The target is a DnaJ domain-containing protein from Myxococcia.

Target sequence: MSRKKSAYEVLGIASGADDAEIRQAYRRLAGRAHPDRHDADADASADAHERFLEIKAAYEVLIDPVRRTAHDEDPEGVLAAEQYRERRRAQIRRRRNRLRKLYDDRT

Starting minibinder sequence: SSELFEELKEELREALDEVSKESSPSEVRKALNKVAFRFLKRAEKEGLSEKELKRLAAMAYYMISEIVDKVEEKEEQ

Predicted complex (target, then binder):
Amino acid sequence: MSRKKSAYEVLGIASGADDAEIRQAYRRLAGRAHPDRHDADADASADAHERFLEIKAAYEVLIDPVRRTAHDEDPEGVLAAEQYRERRRAQIRRRRNRLRKLYDDRT
Amino acid sequence: SSELFEELKEELREALDEVSKESSPSEVRKALNKVAFRFLKRAEKEGLSEKELKRLAAMAYYMISEIVDKVEEKEEQ
Repeated sequence: MSRKKSAYEVLGIASGADDAEIRQAYRRLAGRAHPDRHDADADASADAHERFLEIKAAYEVLIDPVRRTAHDEDPEGVLAAEQYRERRRAQIRRRRNRLRKLYDDRT
Repeated sequence: SSELFEELKEELREALDEVSKESSPSEVRKALNKVAFRFLKRAEKEGLSEKELKRLAAMAYYMISEIVDKVEEKEEQ
């Protein structure tokens, strides 16, 4: 199965969903995937974090009128671009936190 | 076609100039999306078809995303 999902499919909602349906789907899915709901184990937290980023990207695409209209023109491209940016932000934040800790331990 | 694209690009650049240098990438994106939204509504009122509006929205999305990426790179420094 090689089909790429749209933002609607990621949230499990219809393409005609209104803002309330989009927000409700996000709250439901993000609550289950949120890192705080998992043990402090690194592997389980990393998998949950990746799922959370995918859900967040889909939500942010659909809740904004411009992004949703763009997504409806190019669903695979827009969703993939948004997911990539969310993952890149998470990587940069993790690297920045490591560098800060190294400086704090330097004495 | 290309004239609308250049006009949108100019409005986005003007909006970016008005945004505070302390704005987060998320705040920058939100401000630029508002400008793009108003631009699309004007285009709709001027008679662009739904297909043309969707294409313009996709172009706006990618232009805004590029700007936000550059703002994020600046924060990283």

Every structure and every change in binding described here was predicted by computation, and none was measured.

With A36→S and R55→Y installed, the first mutant was predicted to be a far inferior binder. In the starting design, A36 on the binder's second helix had rested against target V66, and R55 on the third helix had formed a salt bridge with target E73. The mutant could not be placed reliably on the target. Serine brought a polar group to a nonpolar contact and tyrosine removed a favorable charge, so either might have been responsible.

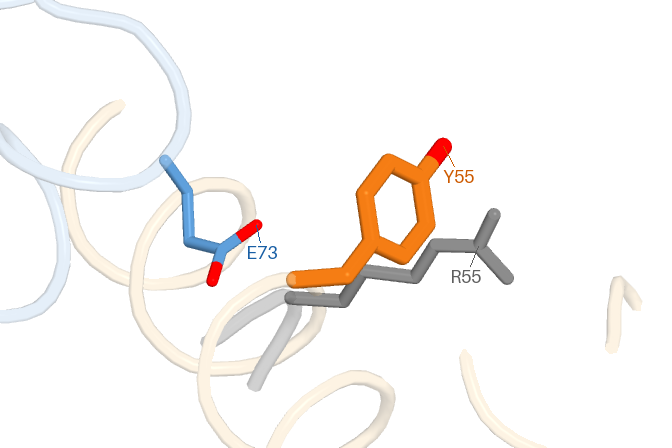
R55→Y is shown near target E73, with the old side chain in gray, the new one in orange and target residues in blue. Dashes in these pictures mark polar contacts in a single prediction; the text counts only contacts that most of the models share.

A57→G in the binder was expected to lower affinity sharply. The methyl group of A57, on the third helix, had sat against target T69 and A70, and without it no dependable complex emerged. Glycine offers no side chain for packing and tends to destabilize helices, and both effects may have mattered.

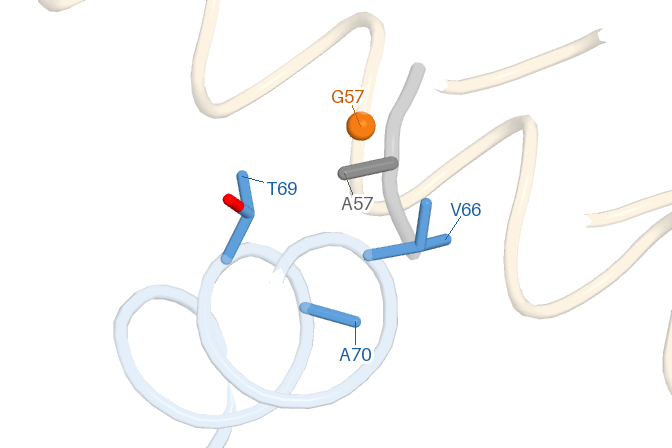
A57→G is shown with target V66, T69 and A70.

With E76→A, the modelled binder held the target about as firmly as before. E76, near the end of the third helix, had leaned on target I92, whereas alanine made no lasting contact. That peripheral interaction apparently contributed little, and the starting sequence remained the working design.

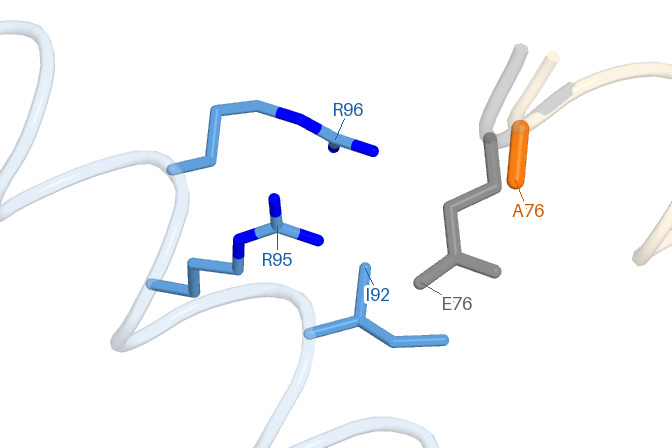
E76→A is shown with target I92, R95 and R96.

After Y62→I, the binder was predicted to hold on much more loosely than the working design. Y62, on the third helix, had lain against target V78 and made hydrogen bonds to its backbone and to target D74. The mutant's position on the target was uncertain. Isoleucine is shorter, branches close to the backbone and has no hydroxyl, so it probably could not reproduce that mix of packing and polar contact.

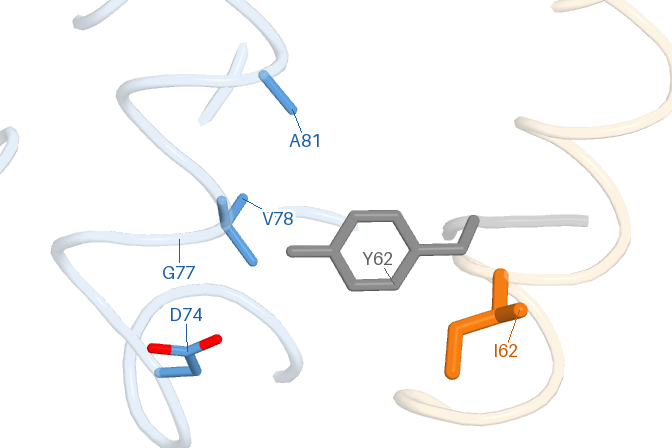
Y62→I is shown with target D74, G77, V78 and A81.

Installing L40→E and E72→L gave a far inferior binder in the prediction. L40, on the second helix, had covered target V66, and E72, on the third, had paired with target R89. No trustworthy arrangement was found for the mutant. One replacement put a charge against a hydrophobic side chain and the other removed a salt bridge, but their costs could not be separated.

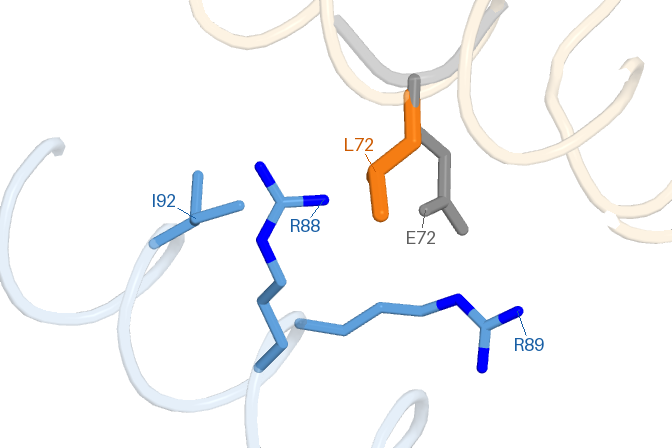
E72→L is shown with target R88, R89 and I92, with the mutant laid onto the earlier design's pose.

L53→F was expected to weaken binding greatly. L53, on the binder's third helix, had only grazed target T69. Phenylalanine made fuller contact there, and binder Y61 gained contact with target E82, but binder A36 came away from target V66 and binder Y62 no longer nestled against target V78. The larger ring may have shifted how the helices sat, improving a local contact at the expense of the overall fit.

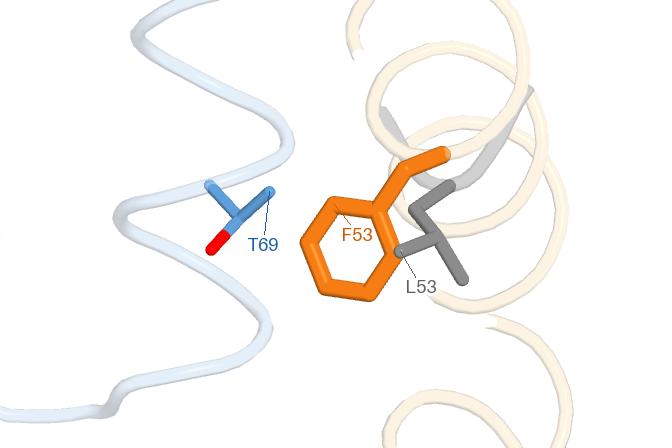
L53→F is shown with target T69.

With A57→L and E76→Q, the binder held the target far less firmly in the model. Leucine kept alanine's contact with target T69 but lost A70, while glutamine merely brushed target I92 and R96. Binder N33 now touched target V66, but binder A36 and L40 both left it, and binder Y62 lost its hydrogen bond to the target's V78 backbone. Since shortening E76 had been harmless, the likelier cause was a bulky leucine wedging the surfaces apart.

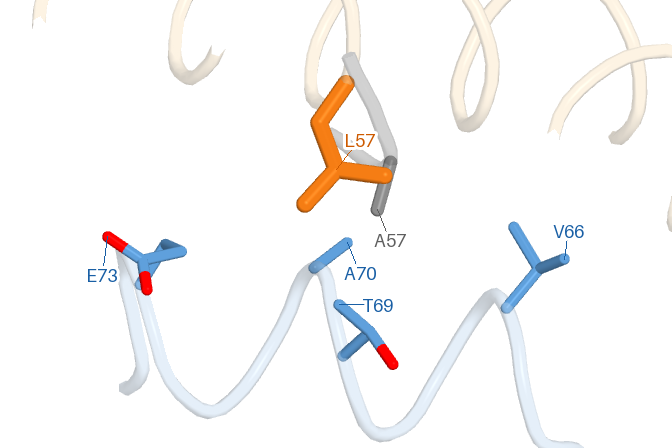
A57→L is shown with target V66, T69, A70 and E73.

After R29→N and E76→Q, the computed hold was looser than that of the working design. R29, on the second helix, had lain against target R67, close to the positive charges of that residue and of target R85 and R89. Asparagine removed this like-charge crowding and hydrogen-bonded to R67. Glutamine kept the contact with target I92, and binder Y61 gained a hydrogen bond to the target's E82 backbone. These seemingly favorable contacts did not explain the decline.

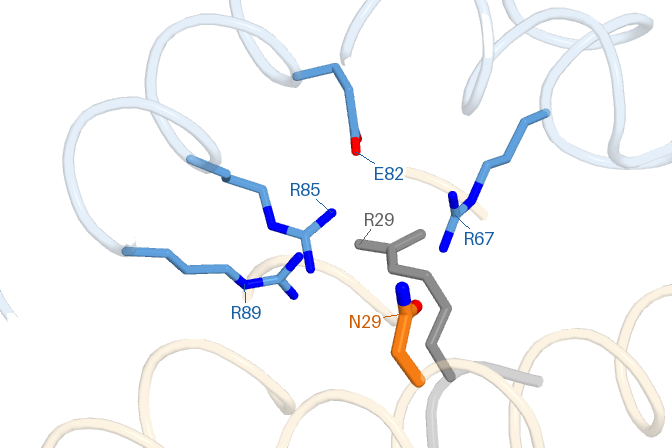
R29→N is shown with target R67, E82, R85 and R89.

With R55→Y installed alone, the binder was predicted to be far inferior. Arginine had offered target E73 both close contact and an opposite charge, and the tyrosine mutant again had no well-defined placement. This replacement was therefore enough to account for the first mutant's result, leaving the effect of A36→S unknown. A rigid, neutral ring seemed a poor partner for that glutamate.

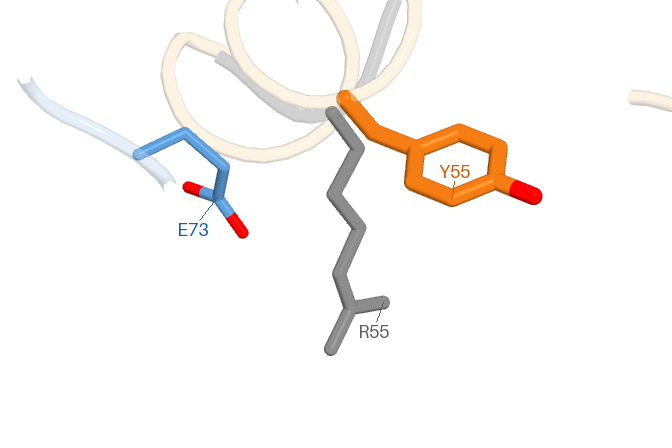
R55→Y is shown on its own with target E73.

Y61→F was expected to raise affinity, and this mutant became the working design. Y61, on the third helix, had nestled among target R67, A70, V78 and A81, with hydrogen bonds to E82 and the V78 backbone. Phenylalanine kept the packing without those bonds. Binder R29 gained a salt bridge with target E82 and contact with R85, while binder D69 and E72 lost their bridges to target R85 and R89, respectively. Removing the hydroxyl may have suited this largely nonpolar pocket and freed E82 for a charged partner.

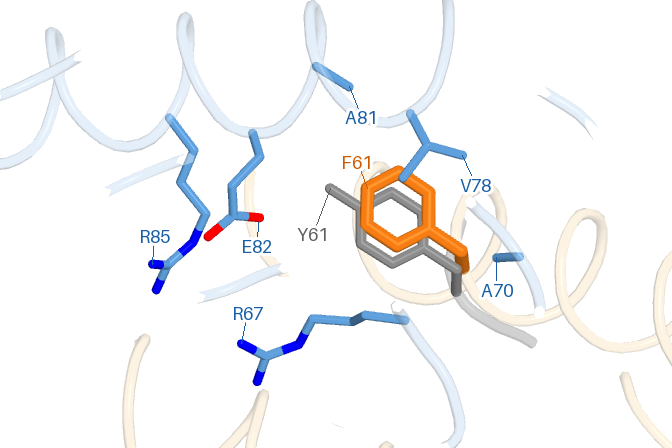
Y61→F is shown with target R67, A70, V78, A81, E82 and R85.

With A57→V, the predicted grip on the target was much weaker. The contacts that alanine had made with target T69 and A70 gave way to a complex too uncertain to interpret. Glycine, leucine and now valine had all fared badly here, suggesting a tight space that needed a methyl group and had little room for more.

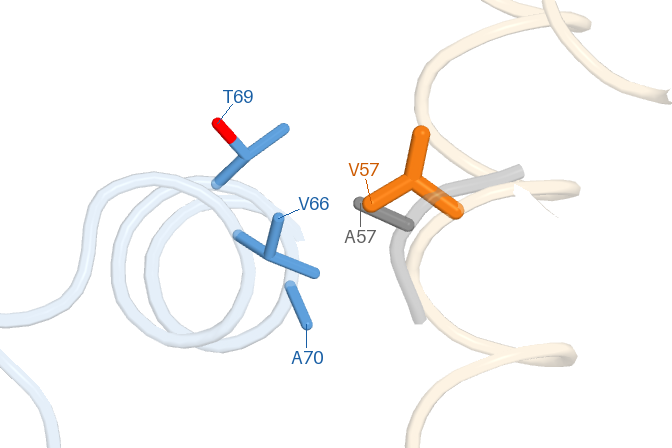
A57→V is shown with target V66, T69 and A70.

After N33→G and L40→R, the binder was modelled as holding on far more loosely than the working design. On the second helix, N33 had hydrogen-bonded to target D64 and L40 had covered target V66. The mutant found no convincing fit. Both charged replacements of L40 had now appeared in poor mutants, consistent with V66 preferring a hydrophobic neighbor. Neither was tested alone, however, and glycine could also have loosened the helix.

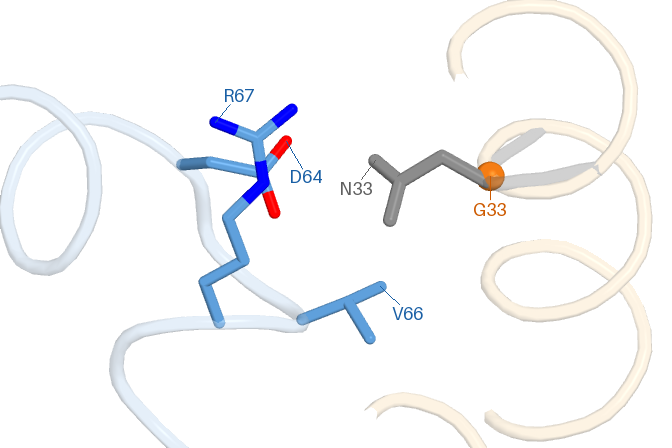
N33→G is shown with target D64, V66 and R67, with the mutant laid onto the earlier design's pose.

With K54→R and A58→V installed, the prediction was for a superior binder, and both replacements entered the working design. On the third helix, K54 had touched target T69, D72 and E73, of which arginine kept T69 and E73. Valine met target A70 and E73 as alanine had, but with more nonpolar surface. Binder K51 gained contact with target E73, and binder Y62 with target A81. Y62 lost its hydrogen bonds to target D74 and the V78 backbone, and binder N33 traded its hydrogen bond with target D64 for simple contact. Closer packing may have outweighed those losses, though this mutant alone could not show which replacement mattered.

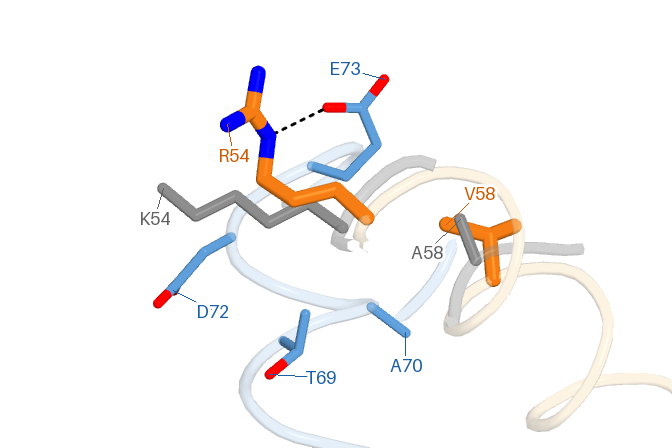
K54→R and A58→V are shown with target T69, A70, D72 and E73.

R54→K was expected to leave affinity essentially intact. Lysine touched target T69 and E73 just as arginine had, although binder Y62 lost contact with target A81 and binder E76 lost a salt bridge to target R96. Because this reversal kept V58, it pointed to A58→V as the main source of the preceding gain, probably through better filling of the space beside target A70. The working design retained R54.

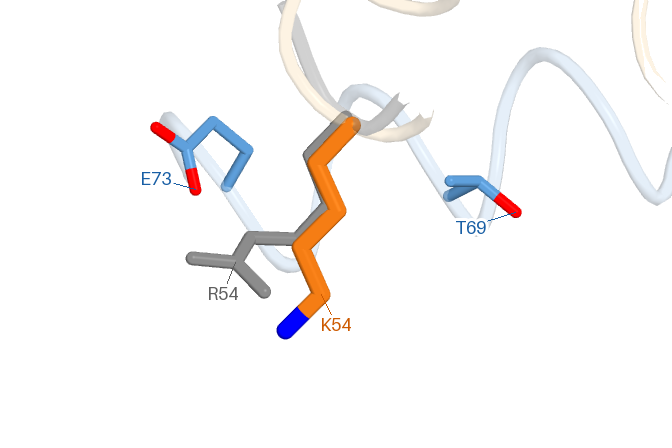
R54→K is shown with target T69 and E73.

With R29→Q and R55→K, the binder held the target about as firmly in the prediction. Glutamine exchanged arginine's salt bridge to target E82, and its contacts with the like-charged R67 and R85, for a hydrogen bond to R85. Lysine only skimmed target E73, where arginine had sat closely. Binder K51, Y62 and E72 also lost interactions with target E73, A81 and R85, respectively. Giving up both attraction and repulsion at position 29 may have balanced out, and lysine, unlike tyrosine, preserved a flexible positive side chain at 55. Neither replacement was kept.

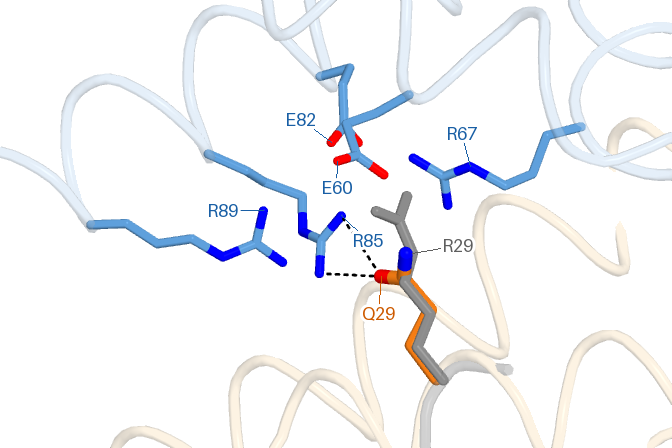
R29→Q is shown with target E60, R67, E82, R85 and R89.

After F61→Y, the binder was expected to hold on more loosely than the working design. Tyrosine regained its hydrogen bond to target E82 and kept phenylalanine's contacts with R67, A70 and V78, but lost A81. Binder N33 recovered its hydrogen bond to target D64, while the salt bridges from binder R29 to target E82 and from binder E72 to target R85 disappeared. Phenylalanine had now been favored in both sequence backgrounds, supporting the idea that the hydroxyl cost more than its hydrogen bonding repaid.

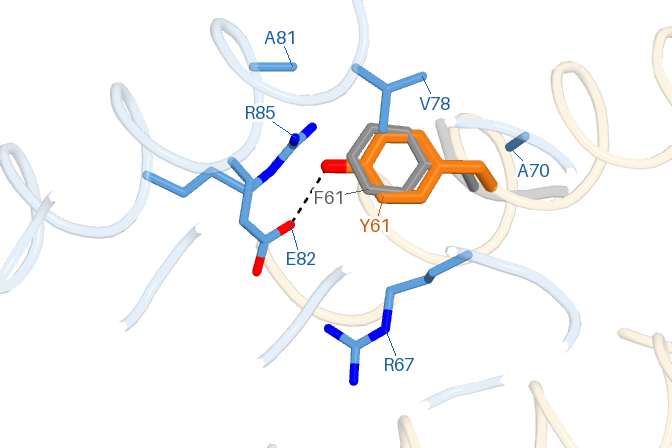
F61→Y is shown with target R67, A70, V78, A81, E82 and R85.

With R54→N installed, the binder was predicted to be roughly equivalent, and the working design stayed as it was. Asparagine kept arginine's contact with target E73 but no longer reached T69. Binder K51 lost contact with target E73, and binder E76 lost its bridge to target R96. Neither a long side chain nor a positive charge appeared essential at position 54.

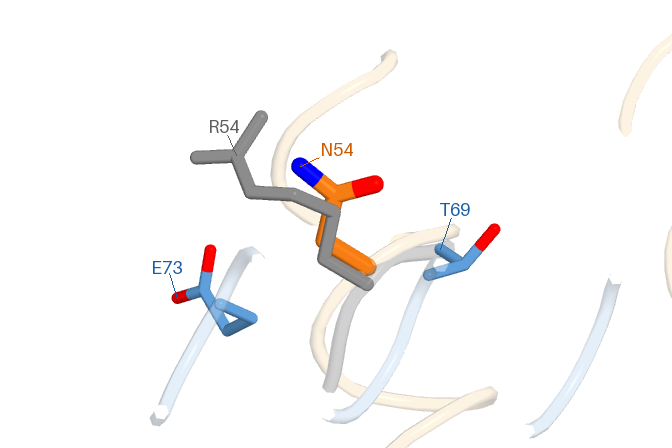
R54→N is shown with target T69 and E73.

R54→M was expected to reduce affinity severely. Arginine had lain across target T69 and E73, whereas the methionine mutant could not be positioned with any certainty. Since the shorter, neutral asparagine had been tolerated, lost charge alone was an unlikely explanation. This site beside the target's acidic residues more plausibly needed a polar group.

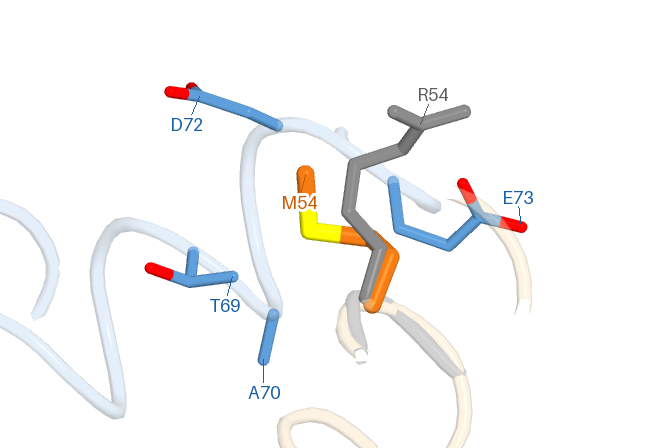
R54→M is shown with target T69, A70, D72 and E73, with the mutant laid onto the earlier design's pose.

With K51→R and R54→L, the modelled binder held the target much less firmly. K51, on the third helix, had formed a salt bridge with target E73, which arginine in its place scarcely touched. Leucine at 54 kept E73 but lost target T69, and binder A57 lost contact with target A70. The result fitted a preference for polarity at 54, although the lost salt bridge could have shared the blame.

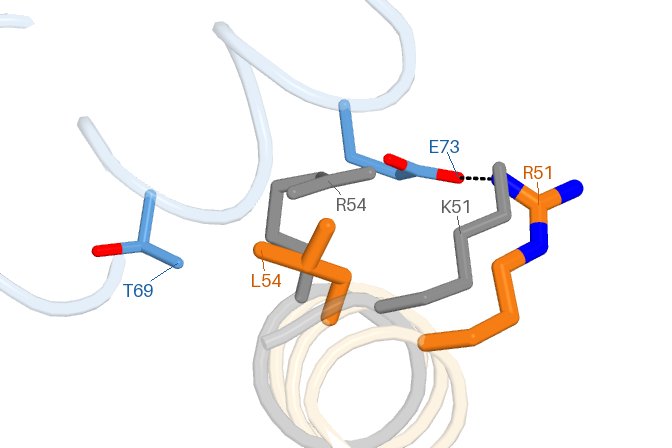
K51→R and R54→L are shown with target T69 and E73.

The best design overall carried K54→R, A58→V and Y61→F. It was predicted to bind far better than the starting design, with a confidently modelled interface.

Final sequence: SSELFEELKEELREALDEVSKESSPSEVRKALNKVAFRFLKRAEKEGLSEKELRRLAVMAFYMISEIVDKVEEKEEQ

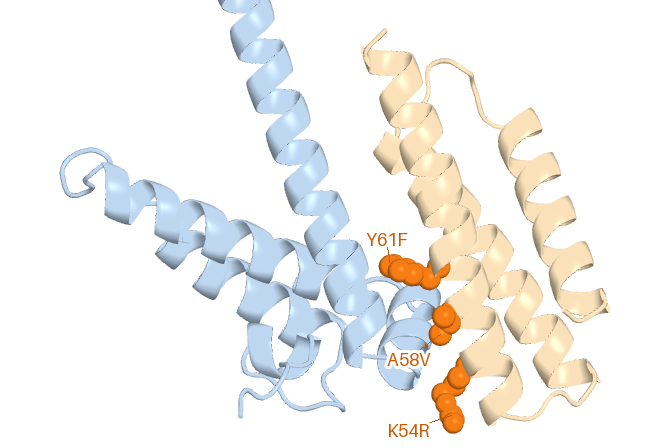
The whole final complex is shown with the target in pale blue, the binder in pale orange and the side chains that differ from the start as orange spheres.

For this target, the predictions favored a closely fitted nonpolar center on the binder's third helix: alanine at 57 against target T69 and A70, valine at 58 beside target A70 and E73, and phenylalanine at 61 among target R67, A70, V78 and A81. Tyrosine was preferred to isoleucine at 62, where it finally touched target A81 and hydrogen-bonded to the G77 backbone. On the binder's second helix, A36, F37 and L40 covered the patch around target P65 and V66, though their individual contributions were not isolated.

Around that center, the predictions favored polar side chains. Near target E73, these were arginine, lysine or asparagine at binder position 54 and a flexible positive residue at 55, with K51 supplying a salt bridge. Binder D69, E72, E73 and E76 faced the target's arginines at 85, 88, 89 and 96, although E76 had been dispensable in the starting design. The changes to avoid, as computed, were shrinking or enlarging A57, putting an aromatic ring at 53 or 55, making 54 hydrophobic, restoring the hydroxyl at 61 and, less certainly, placing a charge at 40.